Researcher: The target is DNA polymerase III subunit beta: MHLACAKDDLRPIMACIYFKNGFAYATDGYILARNRIDECSTLQECDIQALDGKLLHANFFKDMLKYDDILISDEGIECHKGDEKAFFYFSQFTKFPDVDKVLQEALNLPAVPMPQISFDTRLLLKLSKALYGFDKCTATFKGTNNPIVFDSIEDCGSIGIMIPYKS

The starting design is a 64-residue minibinder: QRRLNKDPFDTAEEQAAYYDEVDEELEPFNVDPEFLEENAEEQERFLSLFFESDEEMERFFAEQ

Computed backbone of the complex, before any changes:
Amino acid sequence: MHLACAKDDLRPIMACIYFKNGFAYATDGYILARNRIDECSTLQECDIQALDGKLLHANFFKDMLKYDDILISDEGIECHKGDEKAFFYFSQFTKFPDVDKVLQEALNLPAVPMPQISFDTRLLLKLSKALYGFDKCTATFKGTNNPIVFDSIEDCGSIGIMIPYKS
Amino acid sequence: QRRLNKDPFDTAEEQAAYYDEVDEELEPFNVDPEFLEENAEEQERFLSLFFESDEEMERFFAEQ
């Protein structure tokens, strides 16, 4: 998931993963990625609720991958590997761009038959690595001025969007 | 075990090593000035999904 977060310092809050309503969202200003937490994690419902509304820096998400078990609190996430412990604080930012609204609007747009569409393949590669269960997907085209919607064929709640490239 | 990322790897070390490799694969275009320049219009159009104007966007991020 951290692979879809911004890597520059221009908009620091977009370097974070946003957890809301059982989903994890990330955007770098080129793509939007959404995974369903109960599909992409081994967390229990109480853990998913503890994440709700939280922001976690992409570098912390990556650094946590080497640990075997986590415990979520209001201030952050405690990670364990045998006797080794680490603690990663949630970000202090209070807002995230309205990703659910943007995603729902994109999903609700009608599909448009398009004989050709142009897009940056590097953005699709990023989506494919950030999204859970995304070996095969369905792309729905909404016109050159609207997002391309990518749905995982596995029905796991993973969705990505990006903007077509204008020639 | 409670982990943020479910995967087919036998150990957390294998998972972390995989994502280190993926990060290295993706890094050239994340920091490449040519990519950023080539896709500046696409970024502007993408961000306009969230904000109606540059002023609204600037205000949103400045309030953080």

How does it sit?

Modeller: Every structure and binding effect here is a computed estimate, presumably reasonable but unmeasured. The binder's opening loop pairs with the backbone of target C40, T42 and I70. Helix 1 runs past target L3, K62, L65 and K126. Helix 2 sets binder F46 against target G29 to L32, I161 and I163, while helix 3 brings binder F60 and F61 onto target P97.

Researcher: True or false: with binder substitutions L4G, Q43L and F46L, predicted binding falls below the starting design's.

Modeller: True, far below. No reliable pose emerges, so the new contacts are unknown. Glycine removes the side chain that met target F61, M64 and I70, and leucine may fill the F46 site poorly. Binder Q43 also lay against target G29 and Y30, so blame cannot be divided.

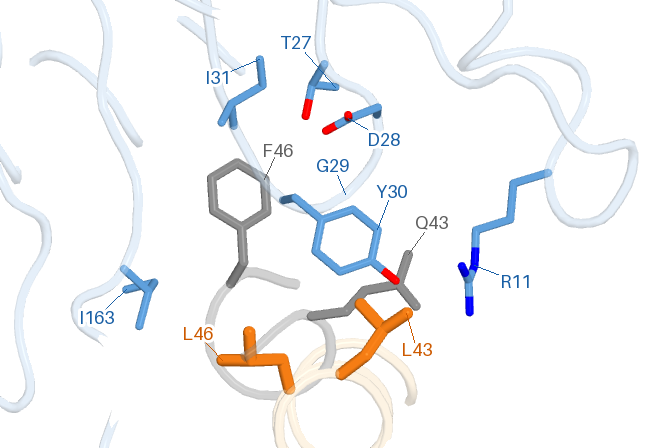
F46L and Q43L, overlaid on the earlier pose near target G29, Y30 and I163, with old side chains gray, new ones orange and target residues blue. Throughout, dashed lines are the polar contacts of just the one model drawn; the text goes by what most predictions agree on, which may be fewer bonds.

Researcher: How would R3H, Y19S and Q64W change the interaction?

Modeller: They would likely weaken it. Histidine keeps the backbone bonds to target T42, but serine gives up tyrosine's packing against target H2, L3 and L65 for a hydrogen bond to H2. Tryptophan loses glutamine's bonds to the backbone of target T94 and K95. Either loss could matter.

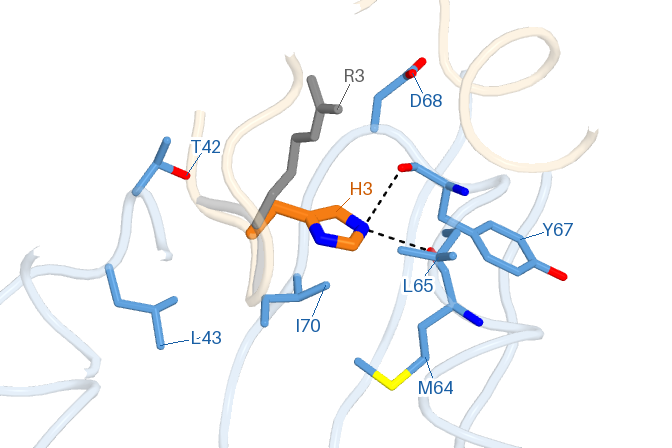
R3H beside target T42, M64 and Y67.

Researcher: Assume R2Y, A12T and Q64M are introduced. Is binding predicted to drop?

Modeller: Yes, it is predicted to drop. Tyrosine loses arginine's salt bridge to target D47 and backbone pairing with target I70, probably loosening the loop. Methionine keeps glutamine's packing without its hydrogen bonds. Threonine's new bonds to target K66 and K81 apparently cannot compensate.

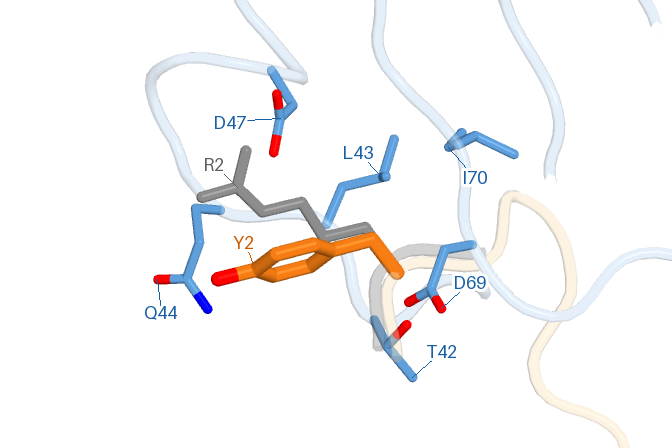
R2Y beside target Q44, D47 and I70.

Researcher: What is the predicted binding consequence of R3L, F29G and E42I?

Modeller: Negligible. Leucine preserves the bonds to target T42, which need only the binder's backbone. Glycine abandons target R122 and K126, while isoleucine trades a hydrogen bond to target K166 for contact with target I163.

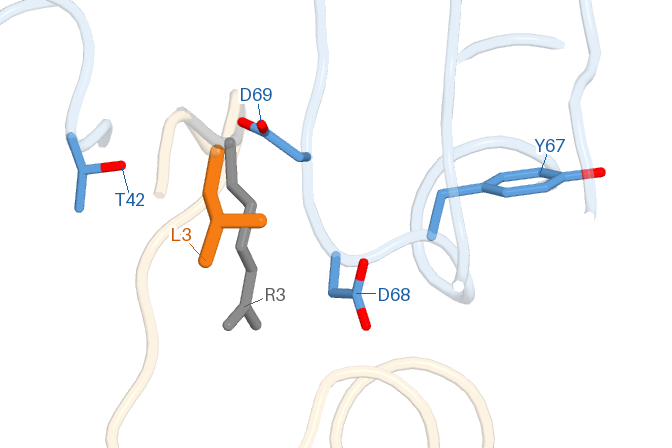
R3L beside target T42 and D68.

Researcher: Could L4F and K6Y boost affinity?

Modeller: No, it is predicted to stay level. Phenylalanine reaches further into a hydrophobic patch, adding target F19, I37 and L51, but tyrosine loses lysine's hydrogen bonds to target E39 and C40. Gain and loss may cancel.

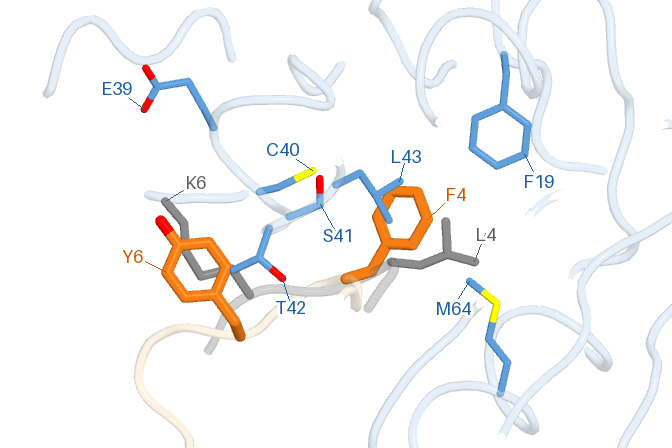
L4F and K6Y near target F19, C40 and M64.

Researcher: What's the likely effect of D23Y, N30D and V31K?

Modeller: A predicted gain in binding, making this candidate the parent, the design that further substitutions build on. Binder D30 forms salt bridges with target K7 and K126, where asparagine offered no charge, a plausible source of the gain. Tyrosine exchanges a salt bridge to target K62 for added packing against target L3 and K7. Binder position 31 makes no lasting contact either way.

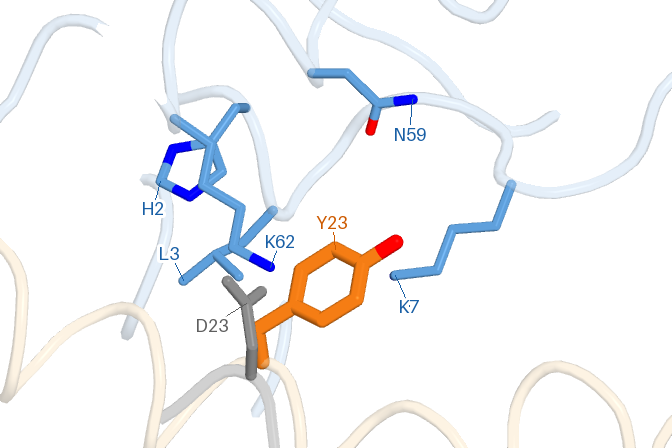
D23Y among target L3, K7 and K62.

Researcher: True or false: with Q1R and A12T, the binder no longer binds as well as the parent.

Modeller: False; it is predicted to bind about as well. Arginine adds a salt bridge to target D68, and threonine hydrogen-bonds to target K66 and D68. These extra contacts bring no clear benefit, and the parent stays.

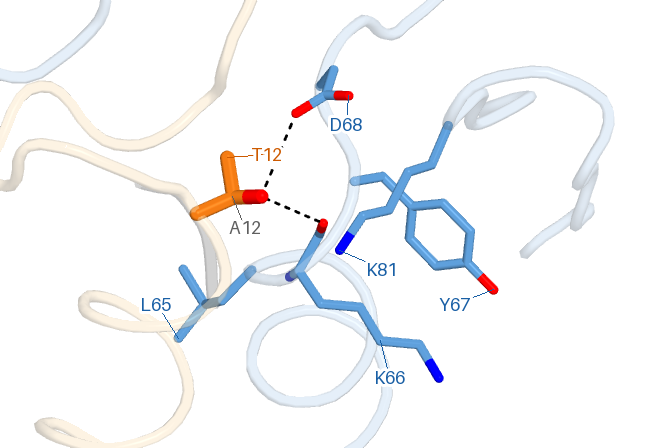
A12T near target K66 and D68.

Researcher: How would Q1R, D20A and L26V change the interaction?

Modeller: They are expected to weaken it. Arginine again pairs with target D68, but alanine removes a salt bridge to target K62. The shorter valine still reaches target K126 while losing L3 and L125, so helix 1 probably sits less securely.

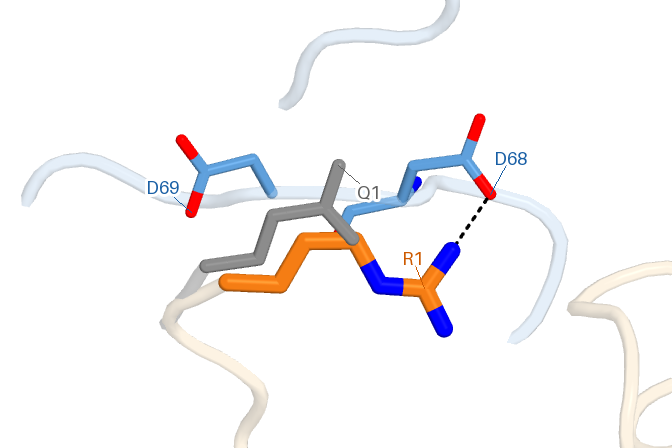
Q1R beside target D68 and D69.

Researcher: Assume Q1M and E42F are introduced. Does binding drop?

Modeller: Yes, a drop is predicted. Methionine keeps glutamine's contacts. Phenylalanine rests against target I163 and Y165 without the bond to target K166, but isoleucine did likewise in a level candidate. Binder N39 losing its hydrogen bond to target D120 might contribute.

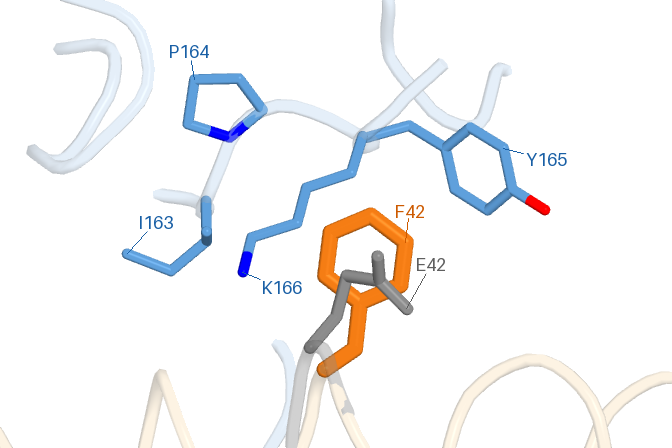
E42F near target I163, Y165 and K166.

Researcher: Describe the predicted consequence of R3W, E38Y and F46M.

Modeller: Decline. Tryptophan enters the hydrophobic patch around target F19 and F61, but the loop's backbone bonds to target T42 disappear. Tyrosine forfeits the salt bridge to target R122, and methionine misses target Y30 and L32. The new burial seems not to repay those losses.

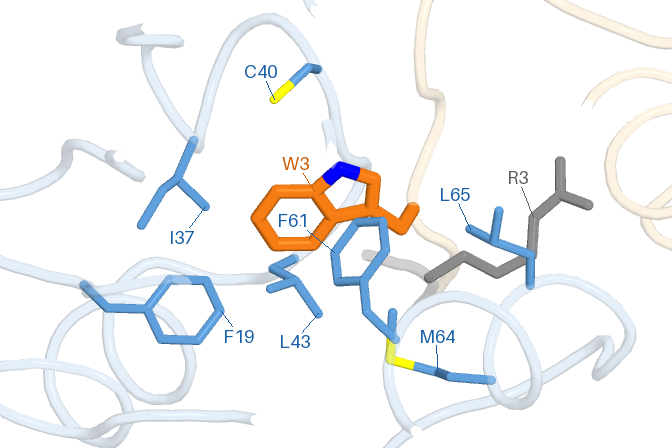
R3W among target F19, I37 and F61.

Researcher: Could D7G, A12T and Y23E boost affinity?

Modeller: Yes, a boost is predicted, and this becomes the parent. Glutamate restores the salt bridge to target K62 that tyrosine could not make. Threonine adds hydrogen bonds to target K66, D68 and K81, a polar site suited to its hydroxyl. Binder position 7 has no stable contact before or after. A12T also appeared in level and weaker candidates, so it cannot take sole credit.

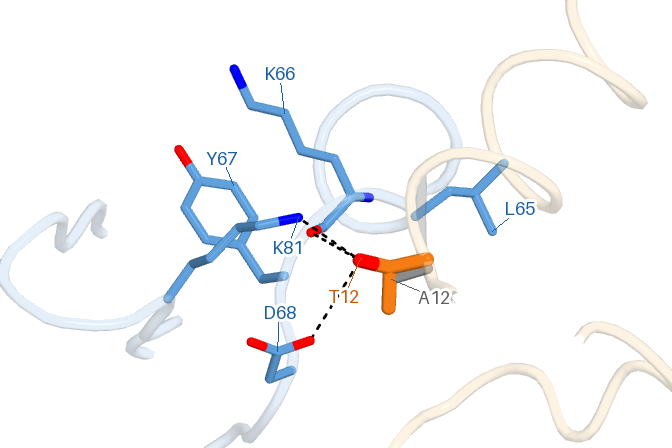
A12T near target K66, D68 and K81.

Researcher: What's the likely effect of E27N and E58D?

Modeller: No real change in predicted binding, so neither is kept. Both positions lack a persistent target contact with either side chain, which probably explains it.

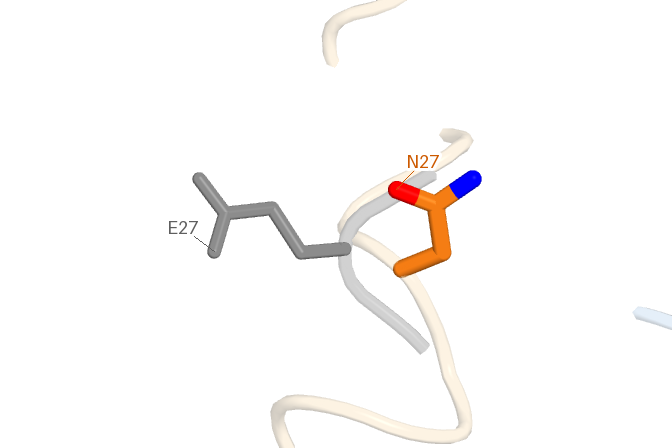
E27N, with no target residue close enough to draw.

Researcher: True or false: T12W, E42V and F60V leave binding weaker than the parent's.

Modeller: True, as modelled. Tryptophan still touches target K66 but loses threonine's hydrogen bonds. Binder V60 only grazes target K95, where phenylalanine covered K95, F96 and P97. Binder V42 makes the same contacts as the tolerated isoleucine, so the other substitutions are likelier causes.

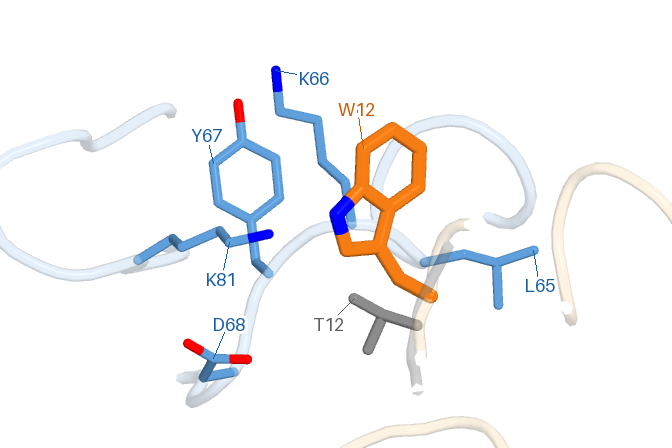
T12W near target K66, D68 and K81.

Researcher: How would R2K, K6L and E41D change the interaction?

Modeller: They are predicted to weaken it, though the contacts don't clearly say why. Lysine retains the salt bridge to target D47, leucine retains the backbone pairing with target C40, and binder E41 only brushed target K166. Nearby, binder R3 loses contacts with target D68, perhaps reflecting a shifted loop.

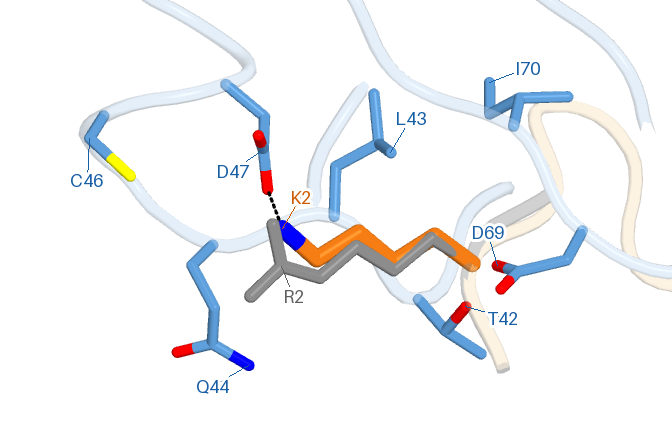
R2K beside target L43, D47 and I70.

Researcher: Suppose R2N, F60E and E63Y are introduced. Is binding predicted to drop?

Modeller: Yes, sharply. Glutamate loses phenylalanine's packing along target K95 to P97, a surface that probably prefers a nonpolar partner. Tyrosine drops the salt bridge to target K95, and asparagine reduces the one with target D47 to a hydrogen bond. Both ends of the binder may loosen together.

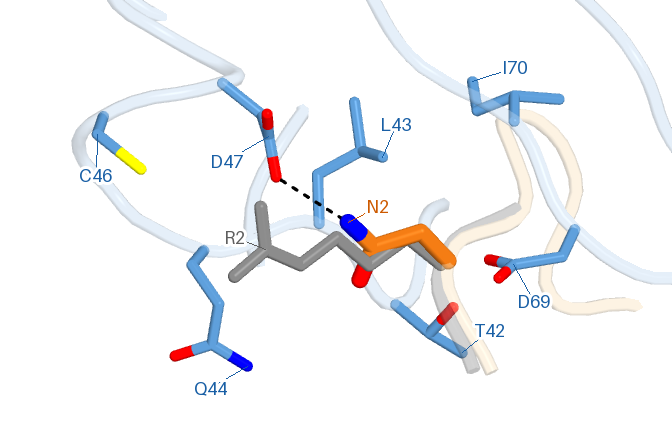
R2N beside target D47, D69 and I70.

Researcher: A verdict on the predicted effect of E13D, F29Q and E42I?

Modeller: Neutral, so the parent stands. Aspartate still pairs with target K81, and glutamine lies against target R122 as phenylalanine did. Isoleucine keeps contact with target Y165, again suggesting that the hydrogen bond to target K166 is dispensable.

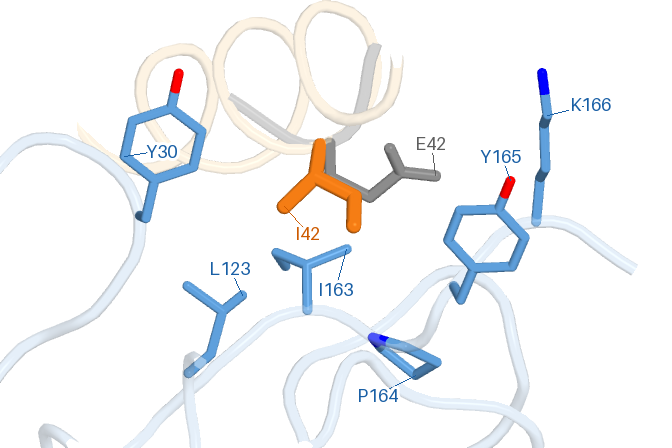
E42I near target I163, Y165 and K166.

Researcher: Could Q1R and P28K boost affinity?

Modeller: Yes, modelled binding improves, and both are kept. The contacts offer little explanation: arginine retains the backbone bond to target T42 but leaves target D68, and binder position 28 has no regular partner before or after. Replacing a helical proline might steady helix 1, though no candidate isolates that.

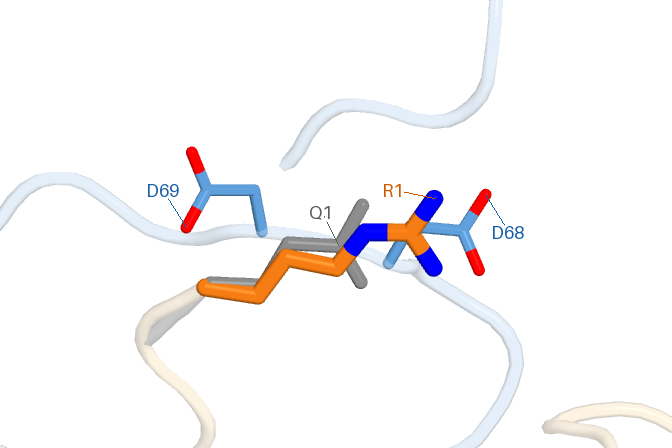
Q1R near target D68 and D69.

Researcher: What's the likely effect of E13L and E42R?

Modeller: A large predicted loss in binding. Leucine cannot keep the salt bridge to target K81. Arginine gains one with target D120 and stays against target Y165, but loses the bond to target K166. Removing acids near lysines may be costly, though the contacts hardly explain so large a fall.

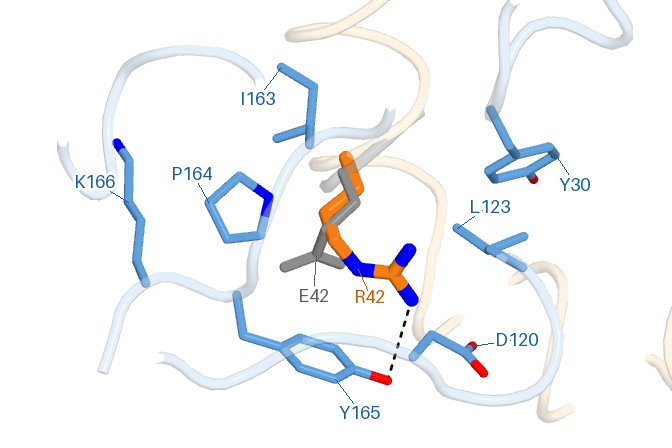
E42R near target D120, Y165 and K166.

Researcher: Which design is best overall?

Modeller: The one carrying Q1R, D7G, A12T, D23E, P28K, N30D and V31K relative to the start. It is predicted to bind far better, with a confidently modelled interface.

Its sequence is: RRRLNKGPFDTTEEQAAYYDEVEEELEKFDKDPEFLEENAEEQERFLSLFFESDEEMERFFAEQ

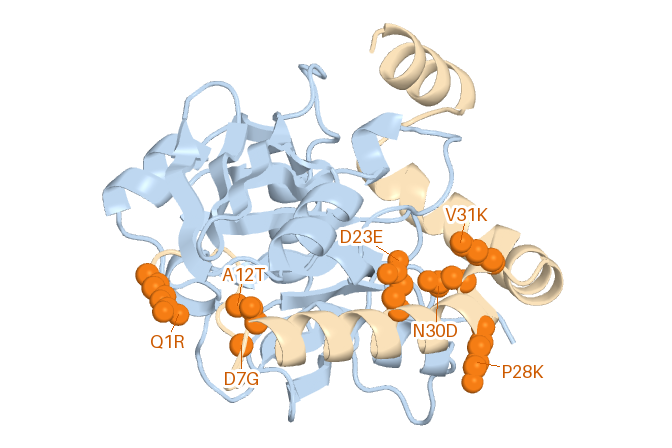
The final complex, with the target pale blue, the binder pale orange and side chains that differ from the start as orange spheres.

Researcher: What does this target want from a binder?

Modeller: The predictions favor acids facing its lysines: binder E13 at target K81, binder D20 and E23 at target K62, binder D30 at target K7 and K126, and binder E63 at target K95. They also favor arginine at binder position 2, a small hydrogen-bonding threonine at 12, and substantial hydrophobic side chains at binder L4, Y19, L26, F46 and F60. Binder F35, F50 and F61 also pack into the interface but are never varied.

Since substitutions come in groups, each preference is an inference. Binder positions 27, 29 and 58 look tolerant, and 42 accepts isoleucine. The predictions argue against shrinking the hydrophobic anchors, placing a charge at binder position 60, stripping acids from the target's lysines, or adding bulk that breaks the opening loop's backbone pairing with target T42 and I70.